Student: The target is prefoldin subunit 5 from Triparma: MGDMDLGTLSLEQLSQFKQQEENKLQTITSNYQQLKSAQARFISSRDTLSSYNPNFEGSSIMVPLTQSLYVPGLARDVKQVTVELGTGFYATKTVPEAVKFLQRKIDLVGKNADGLLQVVSMTRKNIEAIMMTMQGKMDEIREKRGAMMGSAN

The starting binder is: SDEKDKLFDEFADSADPEAREMIRELQELMKKGSSNEEIQKAFNELLQFFLENDEFPFEIYLKLISIM

Tutor: All structures and effects on binding here are model predictions, with no experiment behind them.

Student: Binder Ser66, in helix 4, grazes target Lys24. What does Ser66His do?

Tutor: The score is essentially unchanged, so the parent sequence stays. Histidine gains a backbone hydrogen bond with Lys24, but binder Asn44 loses its packing against target Gln34.

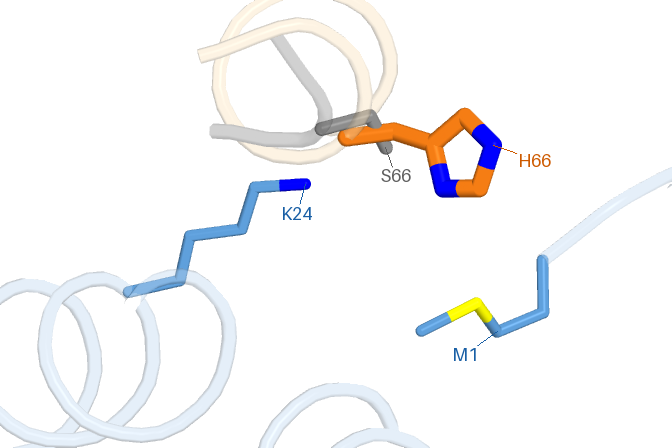
Ser66His beside target Met1 and Lys24, with the old side chain gray, the new orange and target residues blue. Throughout, dashed lines are the polar contacts of just the one model drawn; some don't hold up in repeat predictions, and the text doesn't count them.

Student: And Asn36His? That helix 3 asparagine packs against target Asn23 and hydrogen-bonds to it.

Tutor: Another tie, and it is dropped. Histidine only brushes target Asn23 and Thr27, so the bond seems dispensable.

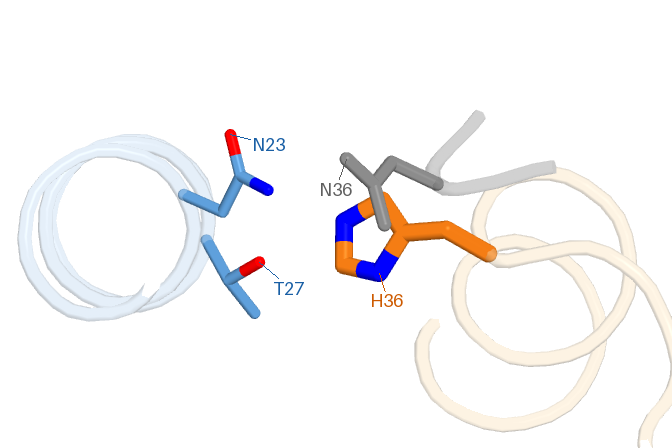
Asn36His with target Asn23 and Thr27.

Student: What about Asn36Gln+Asn44Ser+Tyr61Ser? Besides Asn36's contacts, Asn44 and Tyr61 both hydrogen-bond to target Asn31, and lie against target Gln34 and Leu116 respectively.

Tutor: This design is inferior by the score, with no reliable placement on the target. Disturbing both partners of Asn31 may matter, but no substitution is isolated.

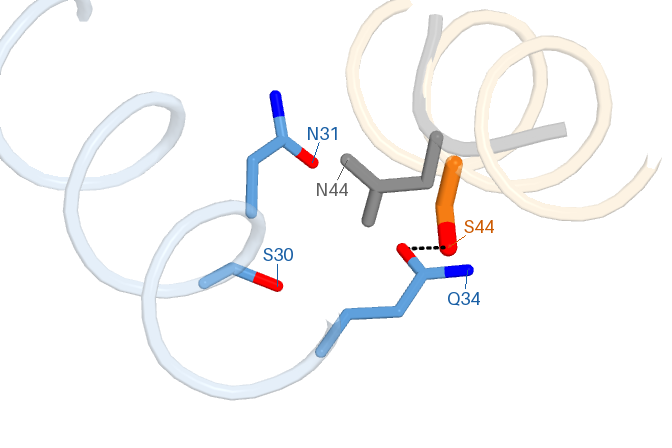
Asn44Ser with target Ser30, Asn31 and Gln34.

Student: Then Tyr61Ile alone, in helix 4, where the ring rests on target Asn31 and Leu116?

Tutor: Also inferior, and again the docking is uncertain. Tyrosine probably suits this partly polar patch by offering both a broad ring and a hydroxyl.

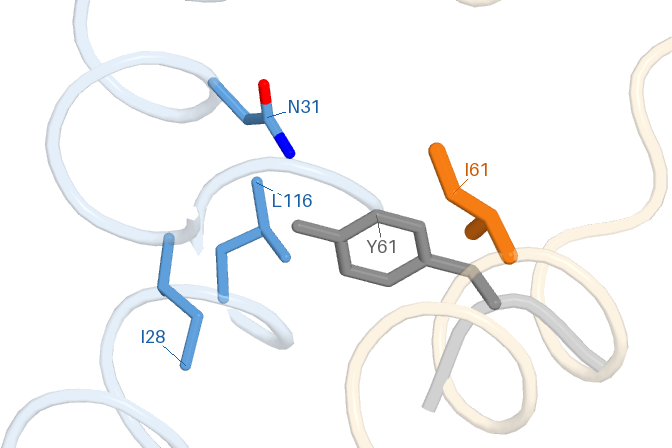
Tyr61Ile with target Ile28, Asn31 and Leu116.

Student: Gln40, in helix 3, touches target Thr27 and hydrogen-bonds to Ser30. How does Gln40Met fare?

Tutor: It is far superior by the score and becomes the parent sequence. Methionine lies against target Gln26 and Thr27, while binder Leu47 and Gln48 gain contacts with target Gln34. A flexible nonpolar chain plausibly covers the carbon atoms of these polar residues well.

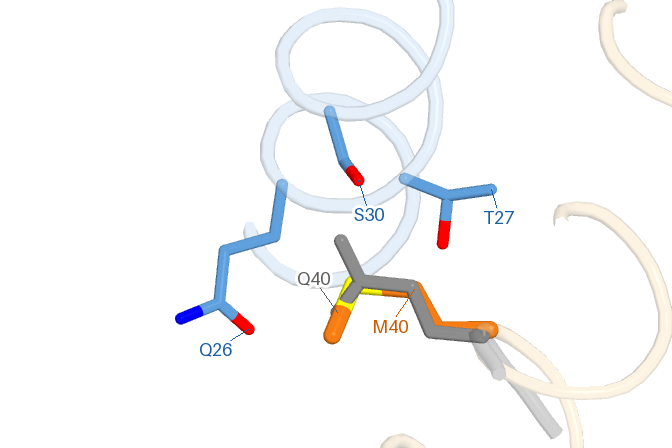
Gln40Met with target Gln26, Thr27 and Ser30.

Student: Next is Asp5Ser+Asn36Leu+Asn44Ser. Asp5, in helix 1, has no lasting contact. Asn36 now touches target Asn23 and bonds to Gln26, and Asn44 bonds to target Ser30 and Gln34.

Tutor: The design is superior, and all three carry forward. Ser5 stays off the interface, Leu36 packs against Asn23, and Ser44 hydrogen-bonds to Gln34, including through backbone. Binder Phe56 gains contact with target Asn112, while binder Phe50 loses its hydrophobic partners. A smaller residue at 44 may let the helices settle together, though the credit cannot be divided.

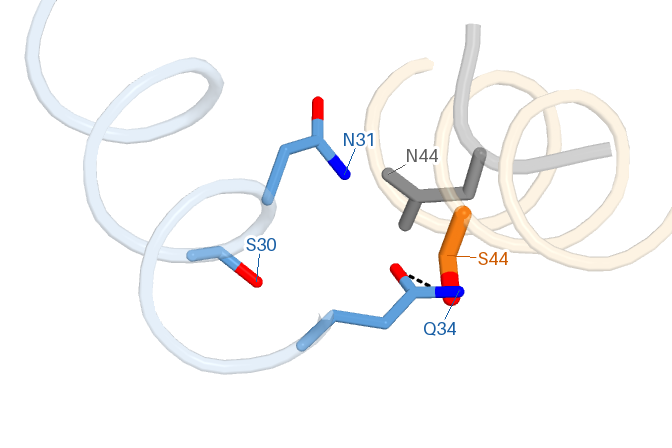
Asn44Ser with target Ser30, Asn31 and Gln34.

Student: What of Leu47Val+Leu51Ile, further along helix 3? Leu47 meets target Asn31, Gln34 and Leu35. Leu51 meets target Leu35 and Ala38, with a backbone bond to Lys105.

Tutor: By the score this pair is superior, giving a new parent sequence. Those contacts all persist, Ile51 also reaches target Phe42, and binder Leu62 picks up target Val119. The beta-branched shapes may fit this largely hydrophobic stretch more snugly.

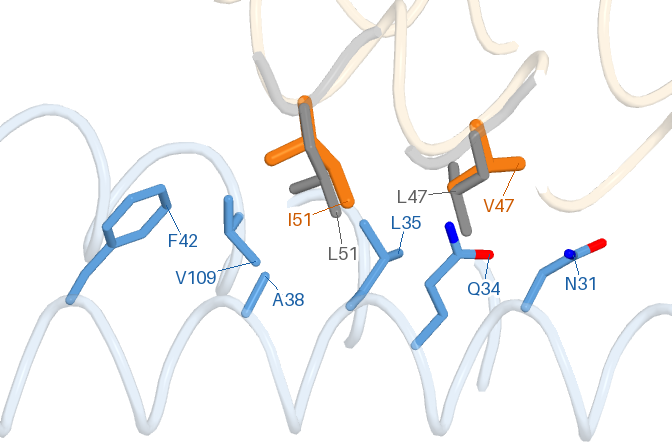
Leu47Val+Leu51Ile with target Asn31, Gln34, Leu35, Ala38 and Phe42.

Student: Asn53 skims target Lys105, and Leu62 sits on target Val119. What happens with Asn53Ser+Leu62Val?

Tutor: The score hardly moves, and neither is kept. Ser53 makes a backbone bond with Lys105 while the shorter Val62 nearly loses Val119, so the effects may cancel.

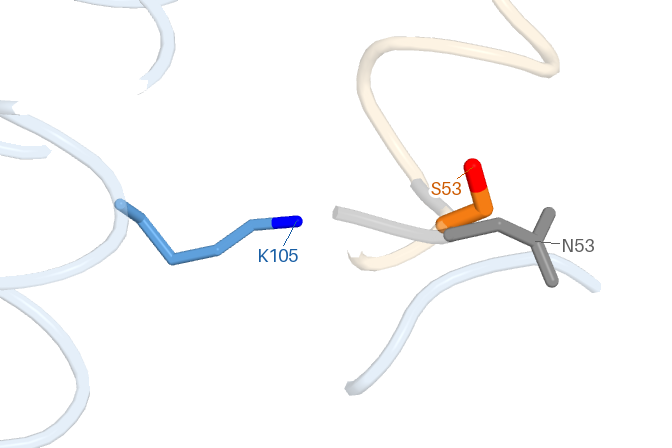
Asn53Ser with target Lys105.

Student: And Phe43Met+Asp54Pro? Phe43, in helix 3, leans on target Thr27. Asp54, in a loop, forms salt bridges with target Arg104 and Lys105.

Tutor: That is far inferior. Met43 holds no stable contact, and Pro54 touches target Lys105, Leu108 and Val109 but cannot pair with a charge. Added packing apparently cannot make up for the losses.

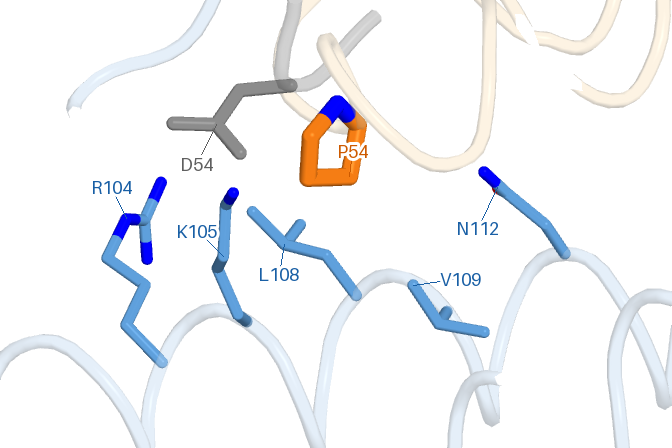
Asp54Pro with target Arg104, Lys105, Leu108 and Val109.

Student: How about Leu36His+Ser44Asn, where leucine covers target Asn23 and serine bonds to target Gln34?

Tutor: By the score, it is inferior by a wide margin. His36 loses contact, Asn44 bonds to target Asn31 instead, and binder Ile51 leaves target Ala38 and Phe42. Histidine was harmless earlier, albeit replacing asparagine, so I suspect the larger residue at 44 displaces the helix.

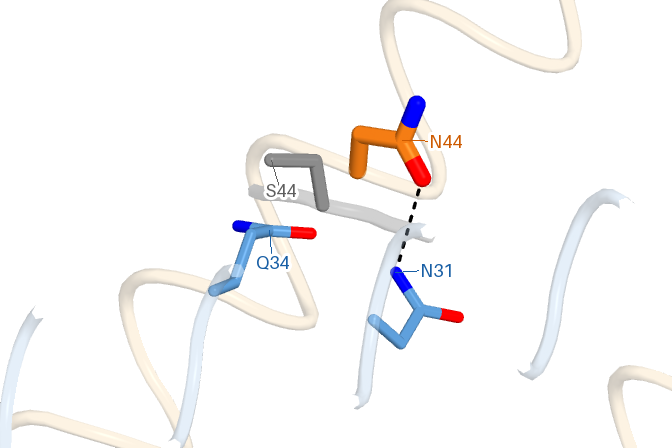
Ser44Asn with target Asn31 and Gln34.

Student: Leu36Val+Phe43Asn+Ile51Met changes the residues facing target Asn23, Thr27 and the Leu35, Ala38 and Phe42 patch. The result?

Tutor: A far inferior design. Val36 and Asn43 keep their partners, but Met51 trades Phe42 for Gln34, and binder Phe56 loses target Leu35 and Asn112. Poorer hydrophobic packing around the loop is one possible cause.

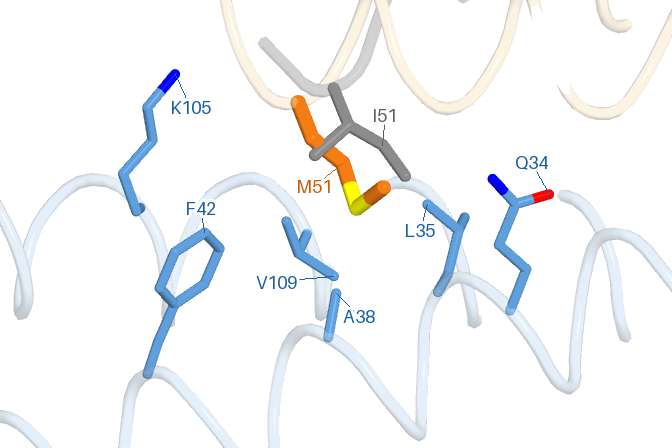
Ile51Met with target Gln34, Leu35, Ala38 and Phe42.

Student: Met40 covers target Gln26 and Thr27, Gln48 grazes Gln34, and Leu62 touches Val119. What does Met40Leu+Gln48His+Leu62Phe give?

Tutor: It comes out inferior by the score. Leu40 moves from Gln26 toward target Asn23 and Lys24, His48 stays marginal, and Phe62 adds target Met122. Binder Ser44 loses its bonds to Gln34, suggesting that helix 3 sits less well.

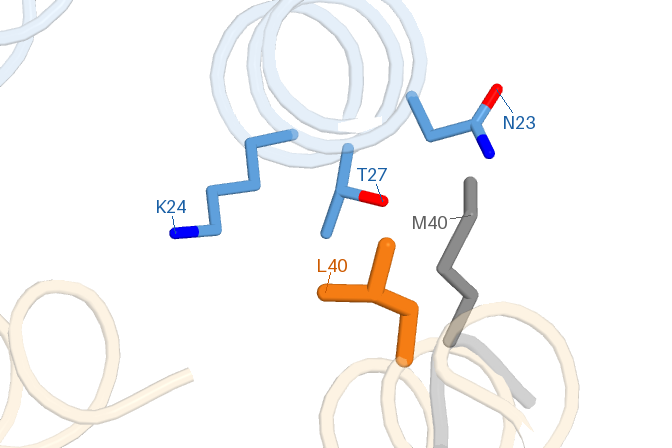
Met40Leu with target Asn23, Lys24 and Thr27, the old binder overlaid on the new pose.

Student: Consider Leu36Lys+Asp54Ser+Met68Ile. Leu36 touches target Asn23, Asp54 pairs with Arg104 and Lys105, and the terminal Met68 rests on Asn23, Lys24 and Thr27.

Tutor: The score marks it as far inferior. Lys36 and Ile68 make no lasting contact, and Ser54 merely brushes Lys105. Once more the loop's negative charge is gone, although the other substitutions could contribute.

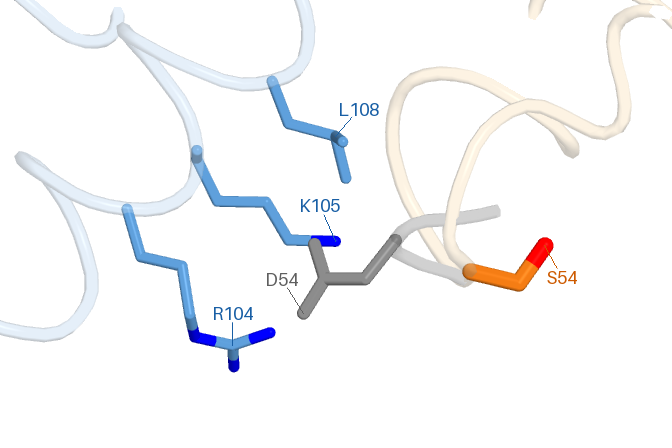
Asp54Ser with target Arg104, Lys105 and Leu108.

Student: What about Phe43Ser by itself, replacing the ring against target Thr27?

Tutor: It is inferior to the parent sequence. Serine hydrogen-bonds to target Asn31, but binder Phe56 loses target Leu35 and Asn112. The ring may support the surrounding interface beyond its one direct contact.

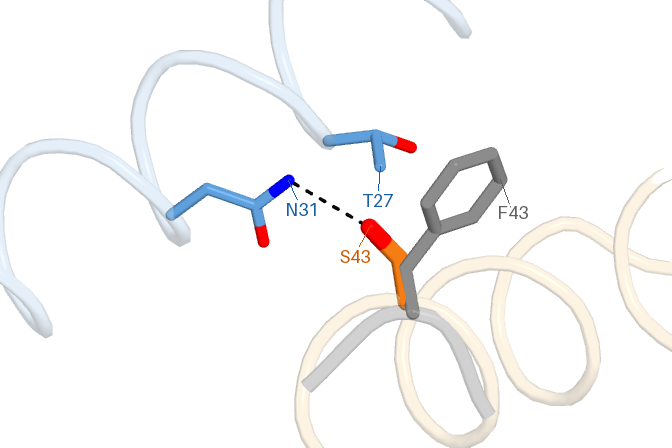
Phe43Ser with target Thr27 and Asn31.

Student: And Ile51Leu+Phe56Met+Ser66Asn? Ile51 reaches target Phe42, the loop's Phe56 spans target Leu35 and Asn112, and Ser66 skims target Lys24.

Tutor: This one is far inferior, and the binder shifts position. Leu51 misses Phe42 and the backbone bond to target Lys105, Met56 disengages, and Asn66 just brushes target Val119. Leucine at 51 served in earlier designs, so losing the ring at 56 may matter more.

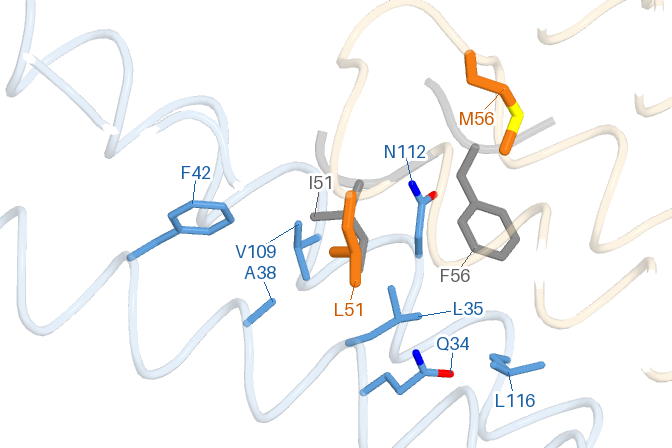
Ile51Leu+Phe56Met with target Leu35, Ala38, Phe42 and Asn112.

Student: Tyr61 still bonds to target Asn31 and packs against Leu116. How does Tyr61Gln compare?

Tutor: It is greatly inferior by the score, without a dependable docked position. Glutamine can hydrogen-bond, so polarity alone seems insufficient, just as isoleucine's nonpolar bulk was.

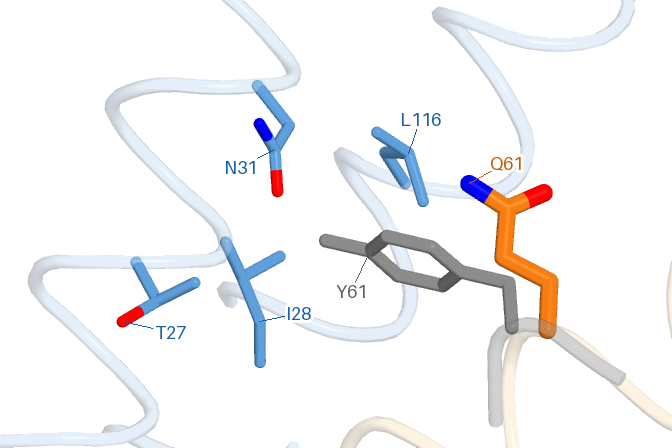
Tyr61Gln overlaid on the earlier pose, with target Thr27, Ile28, Asn31 and Leu116.

Student: What about Leu36Tyr+Phe56Trp+Tyr61Ser, at the contacts with target Asn23, with Leu35 and Asn112, and with Asn31 and Leu116?

Tutor: Far inferior, and the model cannot place it with confidence. Removing Tyr61 could suffice, so this says little about the larger rings at 36 and 56.

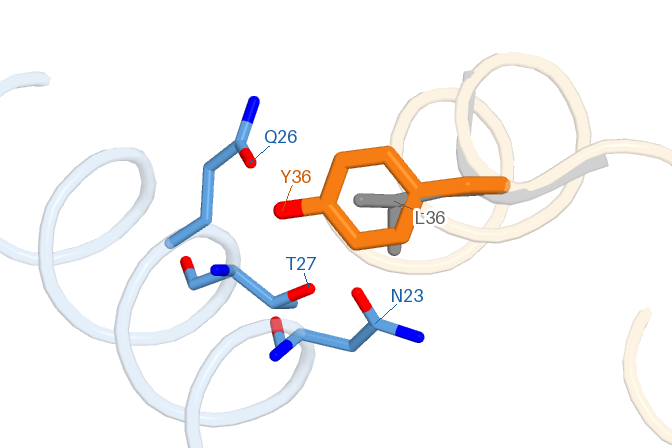
Leu36Tyr overlaid on the earlier pose, with target Asn23, Gln26 and Thr27.

Student: And Gln48Glu+Phe56Leu? Gln48 hardly reaches target Gln34, while Phe56 lies on target Leu35 and Asn112.

Tutor: By the score, it too is far inferior. Glu48 hydrogen-bonds to Gln34, but Leu56 loses contact, and binder residues 36, 40 and 43 shed packing. Like methionine, leucine may be unable to fill the ring's place.

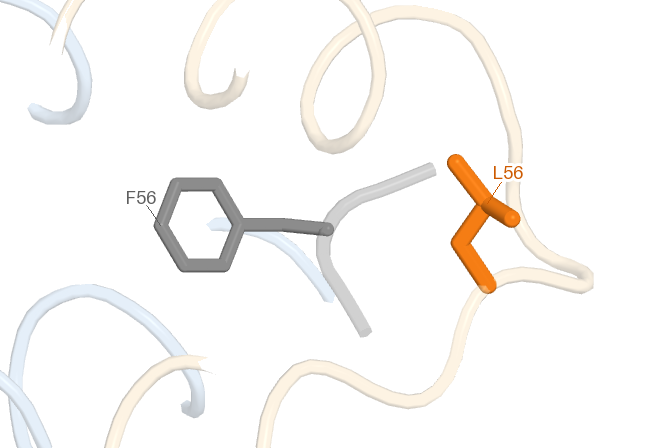
Phe56Leu, with the old binder overlaid on the new pose and no target residue close enough to draw.

Student: Which design is best overall, and what does this target want?

Tutor: The best carries Asp5Ser+Asn36Leu+Gln40Met+Asn44Ser+Leu47Val+Leu51Ile. It is far superior to the start by the score, with a confidently predicted interface: SDEKSKLFDEFADSADPEAREMIRELQELMKKGSSLEEIMKAFSELVQFFIENDEFPFEIYLKLISIM

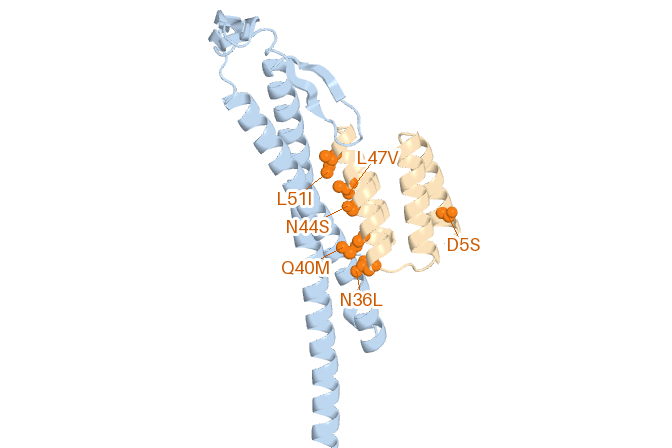
The final complex, target pale blue and binder pale orange, with side chains that differ from the start as orange spheres.

Tutor: Along helix 3, the predictions favor nonpolar cover for the target's polar surface: Met40 over Gln26 and Thr27, Phe43 over Thr27 and, less certainly, Leu36 over Asn23. They also favor a small Ser44 bonding to target Gln34, and branched Val47 and Ile51 around target Leu35, although these were only tested in combinations.

In the loop, they favor acidic Asp54 against target Arg104 and Lys105, and aromatic Phe56 against target Leu35 and Asn112. In helix 4, Tyr61 appears to need its ring, probably with its hydroxyl, against target Asn31 and Leu116, while Phe58, Leu62 and Ile65 supply further packing. Positions 53 and 66 look more tolerant.

The predictions argue against replacing Tyr61, giving up the rings at 43 and 56, removing the charge at 54, or trading established packing for an extra hydrogen bond.